# Designing an antibody Fv against Lactococcus arsenate reductase

A helical tyrosine, just after an asparagine and a glycine in a loop, is the landmark of this site on arsenate reductase from Lactococcus. The structures and outcomes described here are computed, so they are plausible predictions that no measurement has verified.

Target sequence: MIRVYGEDKEKTLQKCVDWMCSHDLPFERVTKKNVNKEIVIDILKLTEGGFDDCVKNGYHAALNNCSFTEALNFIVKNPAILKEPIFFSETKLVVGFQIENLSVFLPRNQRGRGI

Starting Fv: VH: QVQLPESGPRLVKPSETLSLTCSVSGESITSDNVYWTWIRQHPGKGLEWIGNIIFDGPPLYSPSLKTRLTISIDTSKNQFYLRLNSATAADTAVYYCARLQVIELDPNSVSFEIDVWGQGTTVTVSS VL: DIVMTQSPLSLPVTPGEPASISCRSSQSLLLSNGYLSLDWYLQKPGQSPQLLIYLASKRFSGVPDRFSGSGSGTYFTLKISRVEAEDVGVYYCMQSYDLPLTFGQGTKVEIK

Binder residues are marked HC (heavy chain) or LC (light chain), and unmarked residues belong to the target. Numbering is sequential along each chain and follows no antibody scheme.

At the start, CDR-H3 lies along K56 to Y59, the landmark tyrosine, and reaches K83, E84 and F97. CDR-H2 covers a mostly helical patch including A62, E70, F74 and K77, while the light chain meets N57 and A61. Each trial edits the current lead, the best design so far, and is compared with it.

1. Which is predicted to bind more strongly, LC N33T or the current lead? The current lead. LC N33 in CDR-L1 only grazes N57, yet with threonine there the binder cannot be placed reliably on the target. A side chain that branches close to the backbone may disturb the loop, but the faint original contact explains little.

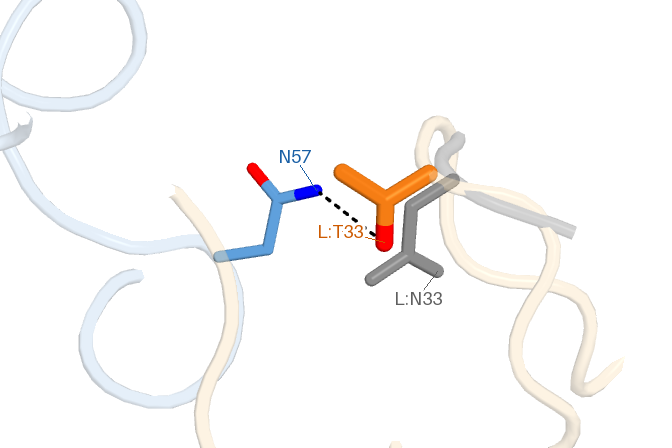
LC N33T near target N57, with the old side chain gray, the new one orange and the target blue. The close-ups each come from a single predicted structure, whose polar contacts are dashed; the text follows the consensus of the predictions, so the two can differ.

2. Is HC P107S a good or a bad idea for binding? A good one: predicted affinity rises, and the edit is carried forward. The CDR-H3 proline rests against E84 and F97 and shares a backbone hydrogen bond with E84, whereas serine only brushes both. HC N108 gains a hydrogen bond to the E84 backbone and LC N33 settles against N57, while HC V110 loses its backbone bond to N57. Removing the rigid ring may let the loop adjust, though this exchange of contacts does not clearly explain the gain.

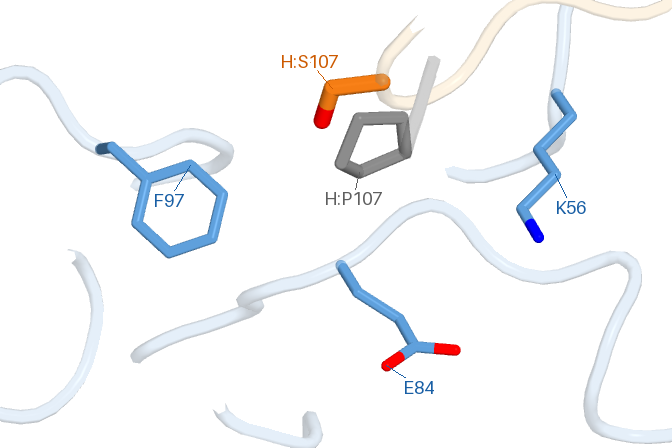
HC P107S with target K56, E84 and F97.

3. Would ordering LC S32Q/Y97W give a better binder? No, it is predicted to be worse. In CDR-L1, glutamine loses the serine's hydrogen bond to N57. In CDR-L3, the tyrosine skims A61, while tryptophan bonds through its backbone to N57 and G58. HC E104 gains a salt bridge with K56 and HC S107 bonds to E84, but HC N108 loses its E84 bond, and packing of LC N33 on N57 and LC L99 on N65 disappears. Neither edit can be blamed alone.

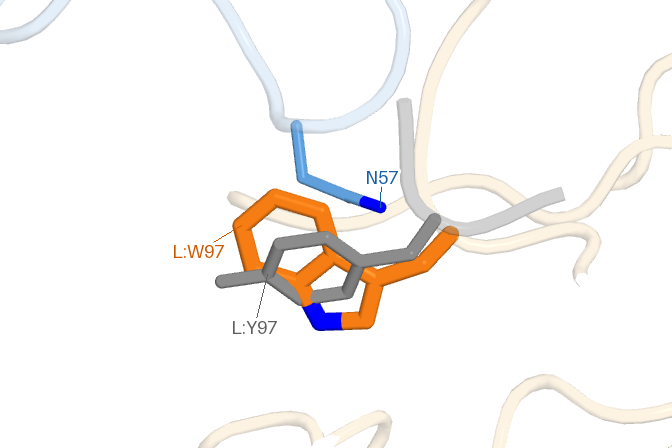
LC Y97W near target N57, with the old binder laid onto the new pose.

4. Does HC L60S/N108D/F112Y make the binder less sticky? Yes, far less in the prediction. In the current lead, HC L60 in CDR-H2 touches A62. In CDR-H3, HC N108 bonds to the N57 and E84 backbones and leans on K83, and HC F112 covers G58 and Y59. The variant has no dependable pose. Making two hydrophobic contacts more polar could hurt, as could placing a negative charge near E84, but these effects are not separated.

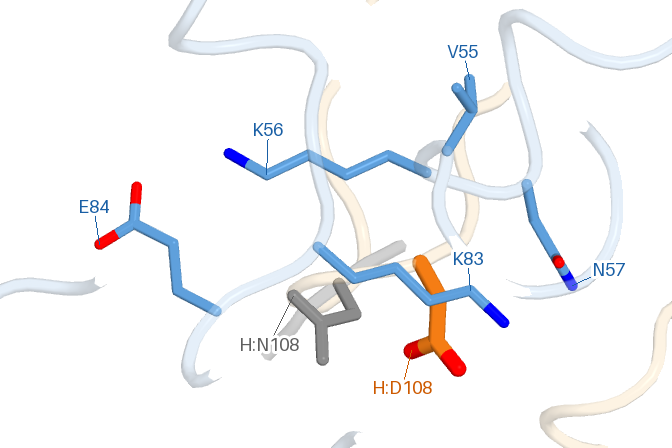
HC N108D with target V55, K56, N57, K83 and E84, the variant laid onto the earlier pose.

5. What is the verdict on LC S32R? Unfavourable, with weaker predicted binding. Serine hydrogen-bonds to N57, whereas arginine hardly reaches it. Glutamine loses the same bond in trial 3, which suggests that a short hydroxyl side chain fits here better than a long polar one.

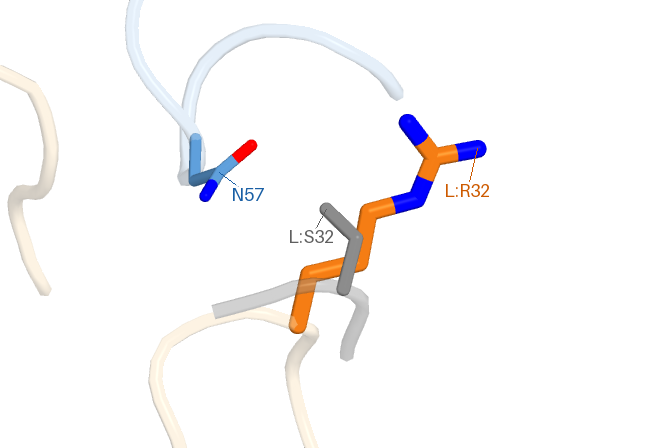
LC S32R beside target N57.

6. How does HC D56N rank against the current lead? They look equivalent in predicted binding, so the edit is not kept. The CDR-H2 aspartate lies against K77 and forms a salt bridge with it, while neutral asparagine makes only glancing contact. The pose shifts: HC Y35 and HC L60 meet F74, and framework residue HC K66 pairs with E70, as HC I54 leaves F74 and HC P58 leaves C66 and E70. These gains and losses may cancel.

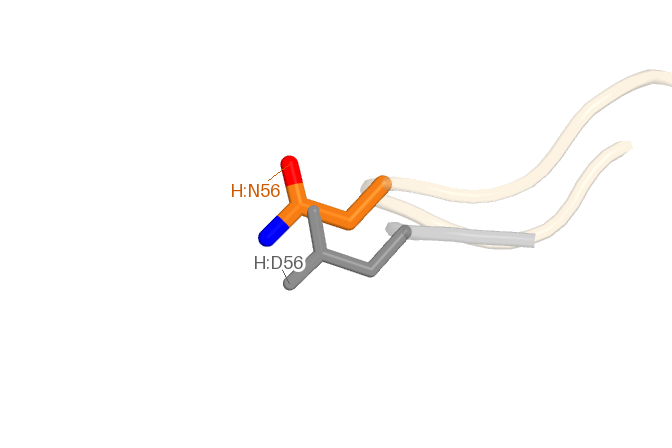
HC D56N, with the old binder laid onto the new pose and no target residue close enough to draw.

7. Is HC Y35D/P58Y/N108Q a good or a bad move? Good, as modelled affinity rises, and all three edits join the current lead. In CDR-H1, aspartate gives up the tyrosine's faint contacts with Y59, A62 and F74. At HC 58, proline on C66 and E70 gives way to tyrosine on N73, F74 and K77. HC Q108 keeps the N57 backbone bond and K83 contact but drops the E84 bond. The binder shifts, bringing HC L60 onto Y59 and F74 and HC K66 into a salt bridge with E70, while HC I54, HC D56 and HC V110 lose some packing. Better coverage of the target's aromatic rings may help, but no single edit earns the credit.

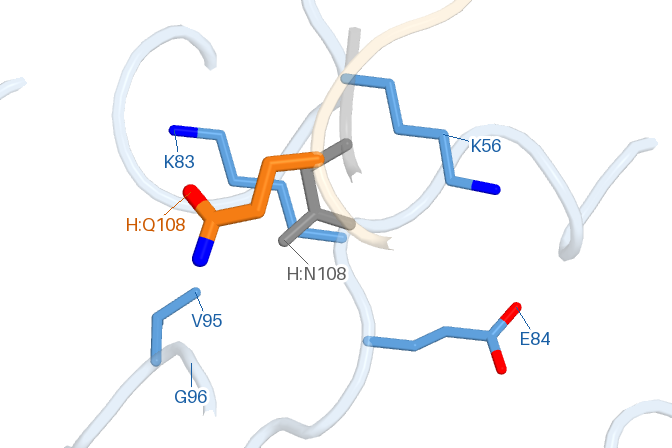
HC N108Q with target K56, K83, E84, V95 and G96.

8. Would HC P59G be a better binder to order? No, it is predicted to be equivalent, and proline stays. This CDR-H2 proline has no lasting target contact and glycine merely grazes F74, so little changes at the interface.

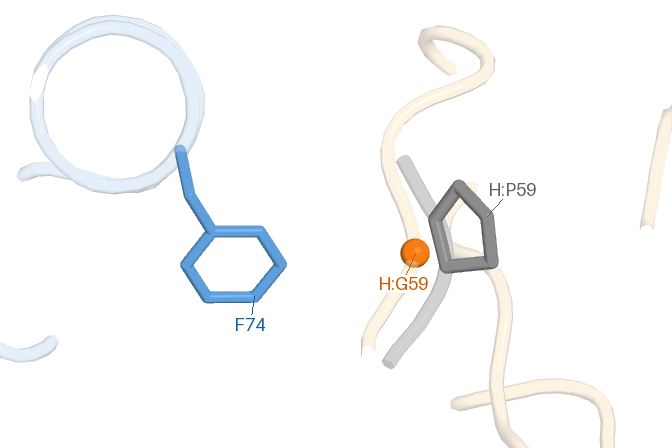
HC P59G near target F74.

9. With HC G57V/Y58P, does the binder become less sticky? No, it is predicted to become stickier, and both edits are carried forward. HC G57 has no stable contact, whereas valine nestles against F74, K77 and N78. The restored proline at HC 58 meets N73, F74 and K77, just as tyrosine does. Valine plausibly adds hydrophobic contact with the phenyl ring and the lysine's carbon chain, although proline may also help by shaping CDR-H2.

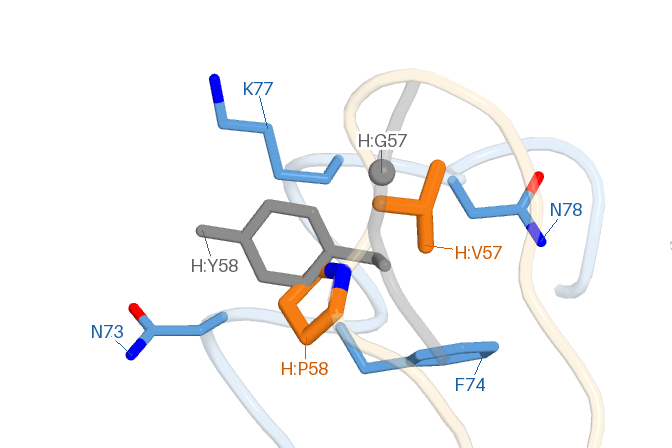
HC G57V/Y58P with target N73, F74, K77 and N78.

10. What is the verdict on HC D56N in this altered loop? Neutral: predicted binding is unchanged, and aspartate stays. The K77 salt bridge again dwindles to a light touch, this time without new contacts elsewhere. The charge pair seems to contribute little overall, perhaps because water competes for both partners.

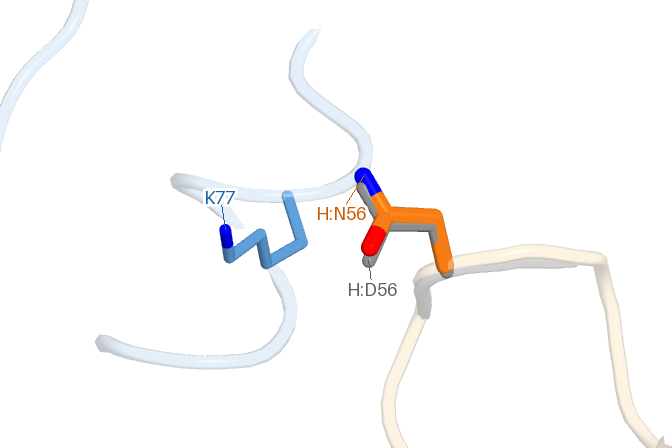
HC D56N beside target K77.

11. Which should bind more strongly, LC L99Y or the current lead? The current lead, by a large predicted margin. This CDR-L3 leucine sits against Y59 and shares a backbone hydrogen bond with G58. Tyrosine keeps the Y59 contact but loses the bond, suggesting that its larger ring holds the two backbones apart.

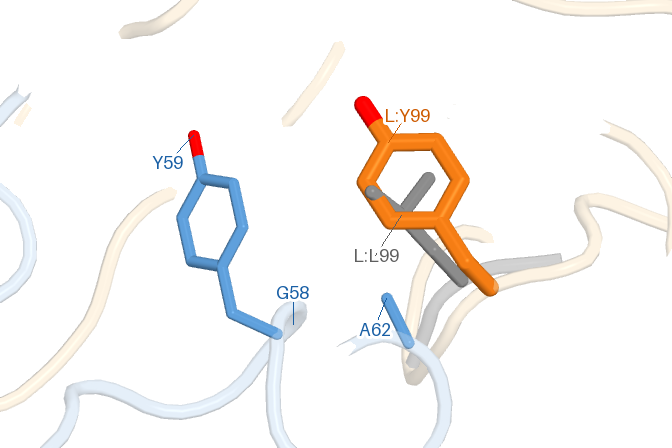
LC L99Y with target G58, Y59 and A62.

12. Is LC P100L a good or a bad idea? Neither, really. Computed binding holds steady, and the edit is set aside. The CDR-L3 proline has no steady partner on the target, while leucine reaches A61 and A62. HC V110 gains contact with Y59, but HC L60 loses it and LC Y97 loses its backbone bond to G58. The added hydrophobic contact appears to be offset by these losses.

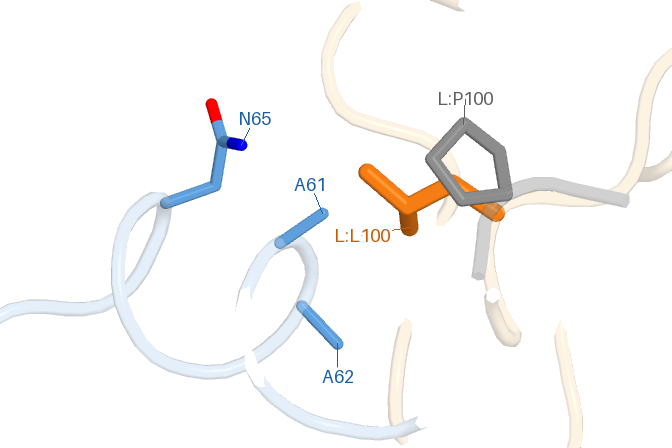
LC P100L with target A61, A62 and N65.

13. Would ordering HC S109A/I114M with LC P100L give a better binder? No, a far worse one is predicted. In CDR-H3, HC S109 brushes K56 and N57, and alanine brushes only N57. Neither residue at HC 114 makes a stable target contact. LC L100 again meets A61 and A62, while HC L60 leaves Y59, LC Y97 loses its G58 bond and LC D98 stops packing against G58. Since LC P100L alone is neutral, the heavy-chain edits are implicated, perhaps through loop shape.

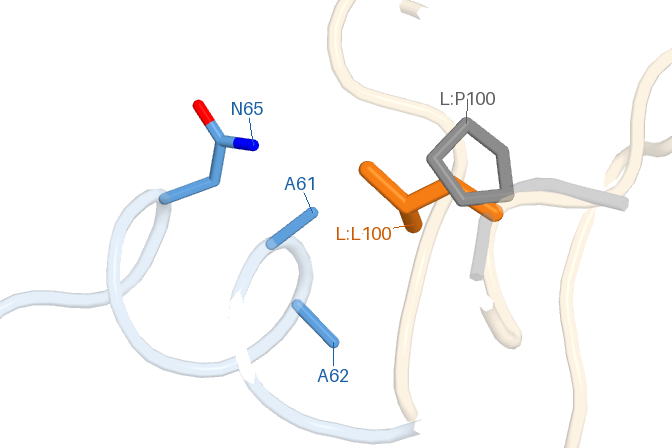
LC P100L, one of this trial's edits, near target A61, A62 and N65.

14. Does HC S109A with LC P100L make the binder less sticky? Yes, the prediction is less sticky. Alanine skims K56 and N57 much as serine does, and LC L100 rests on A61 and A62. Contacts lost are HC L60 with Y59, LC L31 with N57 and the LC Y97 bond to G58. Comparison with trial 12 suggests that the serine hydroxyl matters, at least alongside LC L100. Comparison with trial 13 suggests that HC I114M adds further, indirect harm.

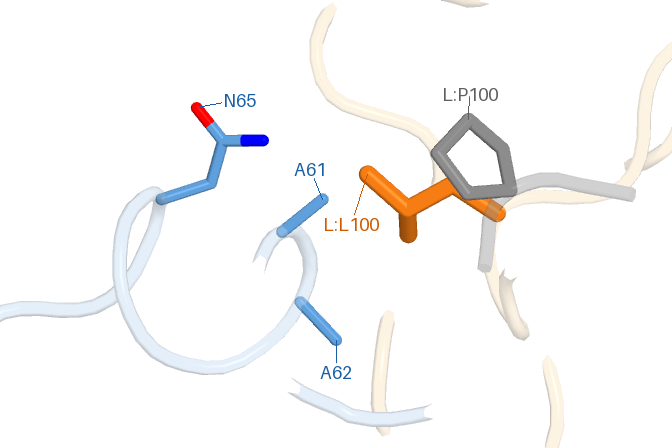
LC P100L beside target A61, A62 and N65.

15. What is the verdict on HC L60V/F112S? Strongly unfavourable, with much weaker predicted binding. HC L60 spans Y59, A62 and F74, and HC F112 lies over G58 and Y59. With both shortened, no trustworthy pose emerges. Loss of hydrophobic cover around Y59 is a likely cause, though each edit's share is unknown.

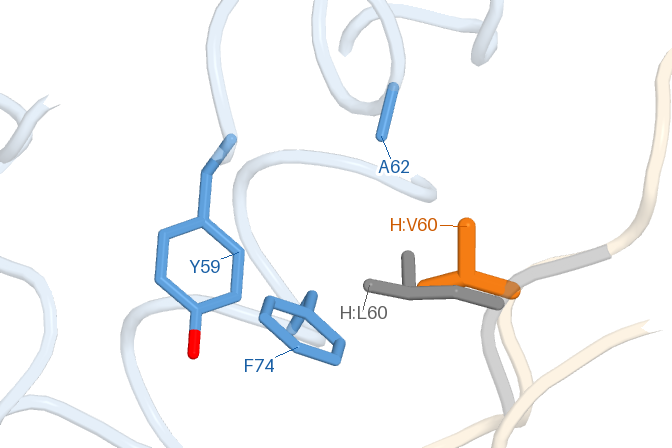
HC L60V with target Y59, A62 and F74, the variant laid onto the earlier pose.

16. How does HC F112Y with LC L31I rank against the current lead? The current lead is predicted to bind far more strongly. Its HC F112 covers G58 and Y59, and LC L31 in CDR-L1 rests on N57, whereas the variant cannot be positioned with confidence. An added hydroxyl may fit poorly against the target, or isoleucine's branching may upset CDR-L1. The trial cannot distinguish these possibilities.

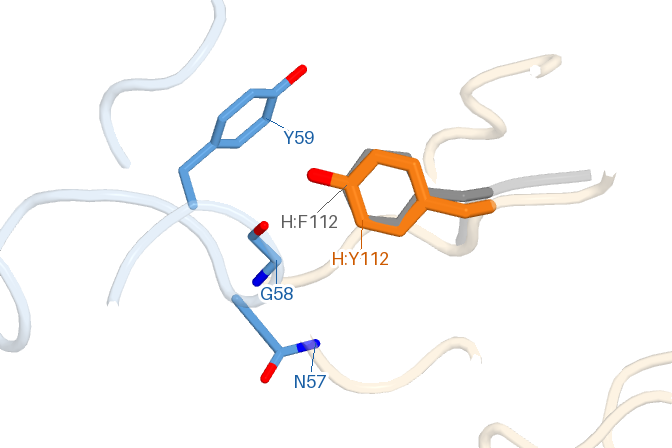
HC F112Y with target N57, G58 and Y59.

The best design overall comes from trial 9 and carries HC Y35D/G57V/P107S/N108Q with the light chain unchanged. It is predicted to bind far better than the start, with moderate confidence in the modelled interface.

Final Fv: VH: QVQLPESGPRLVKPSETLSLTCSVSGESITSDNVDWTWIRQHPGKGLEWIGNIIFDVPPLYSPSLKTRLTISIDTSKNQFYLRLNSATAADTAVYYCARLQVIELDSQSVSFEIDVWGQGTTVTVSS VL: DIVMTQSPLSLPVTPGEPASISCRSSQSLLLSNGYLSLDWYLQKPGQSPQLLIYLASKRFSGVPDRFSGSGSGTYFTLKISRVEAEDVGVYYCMQSYDLPLTFGQGTKVEIK

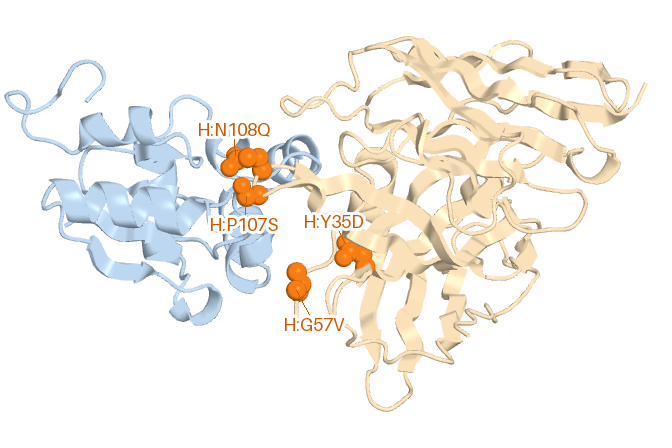
The final complex, with the target pale blue, the binder pale orange and side chains that differ from the start as orange spheres.

Against this target, the predictions favour hydrophobic cover around Y59 and F74: leucine at HC 60, phenylalanine at HC 112, leucine at LC 99, and valine followed by proline at HC 57 and 58. They also favour hydrogen bonds to the target's loops, with CDR-L3 close against the G58 backbone and polar HC S107 and HC Q108 at the E84 backbone. Small serines appear to suit LC 32 and HC 109, and asparagine is preferred to threonine at LC 33. Salt bridges link HC E104 to K9 and K56, HC K66 to E70, and HC D56 to K77, although the last appears dispensable and the others are untested.

The predictions argue against long side chains at LC 32 and a bulky ring at LC 99. They also discourage shrinking HC L60 or replacing HC F112, though those edits appear only in combinations. An added contact seems to help little when it costs packing on Y59 or a backbone bond to G58.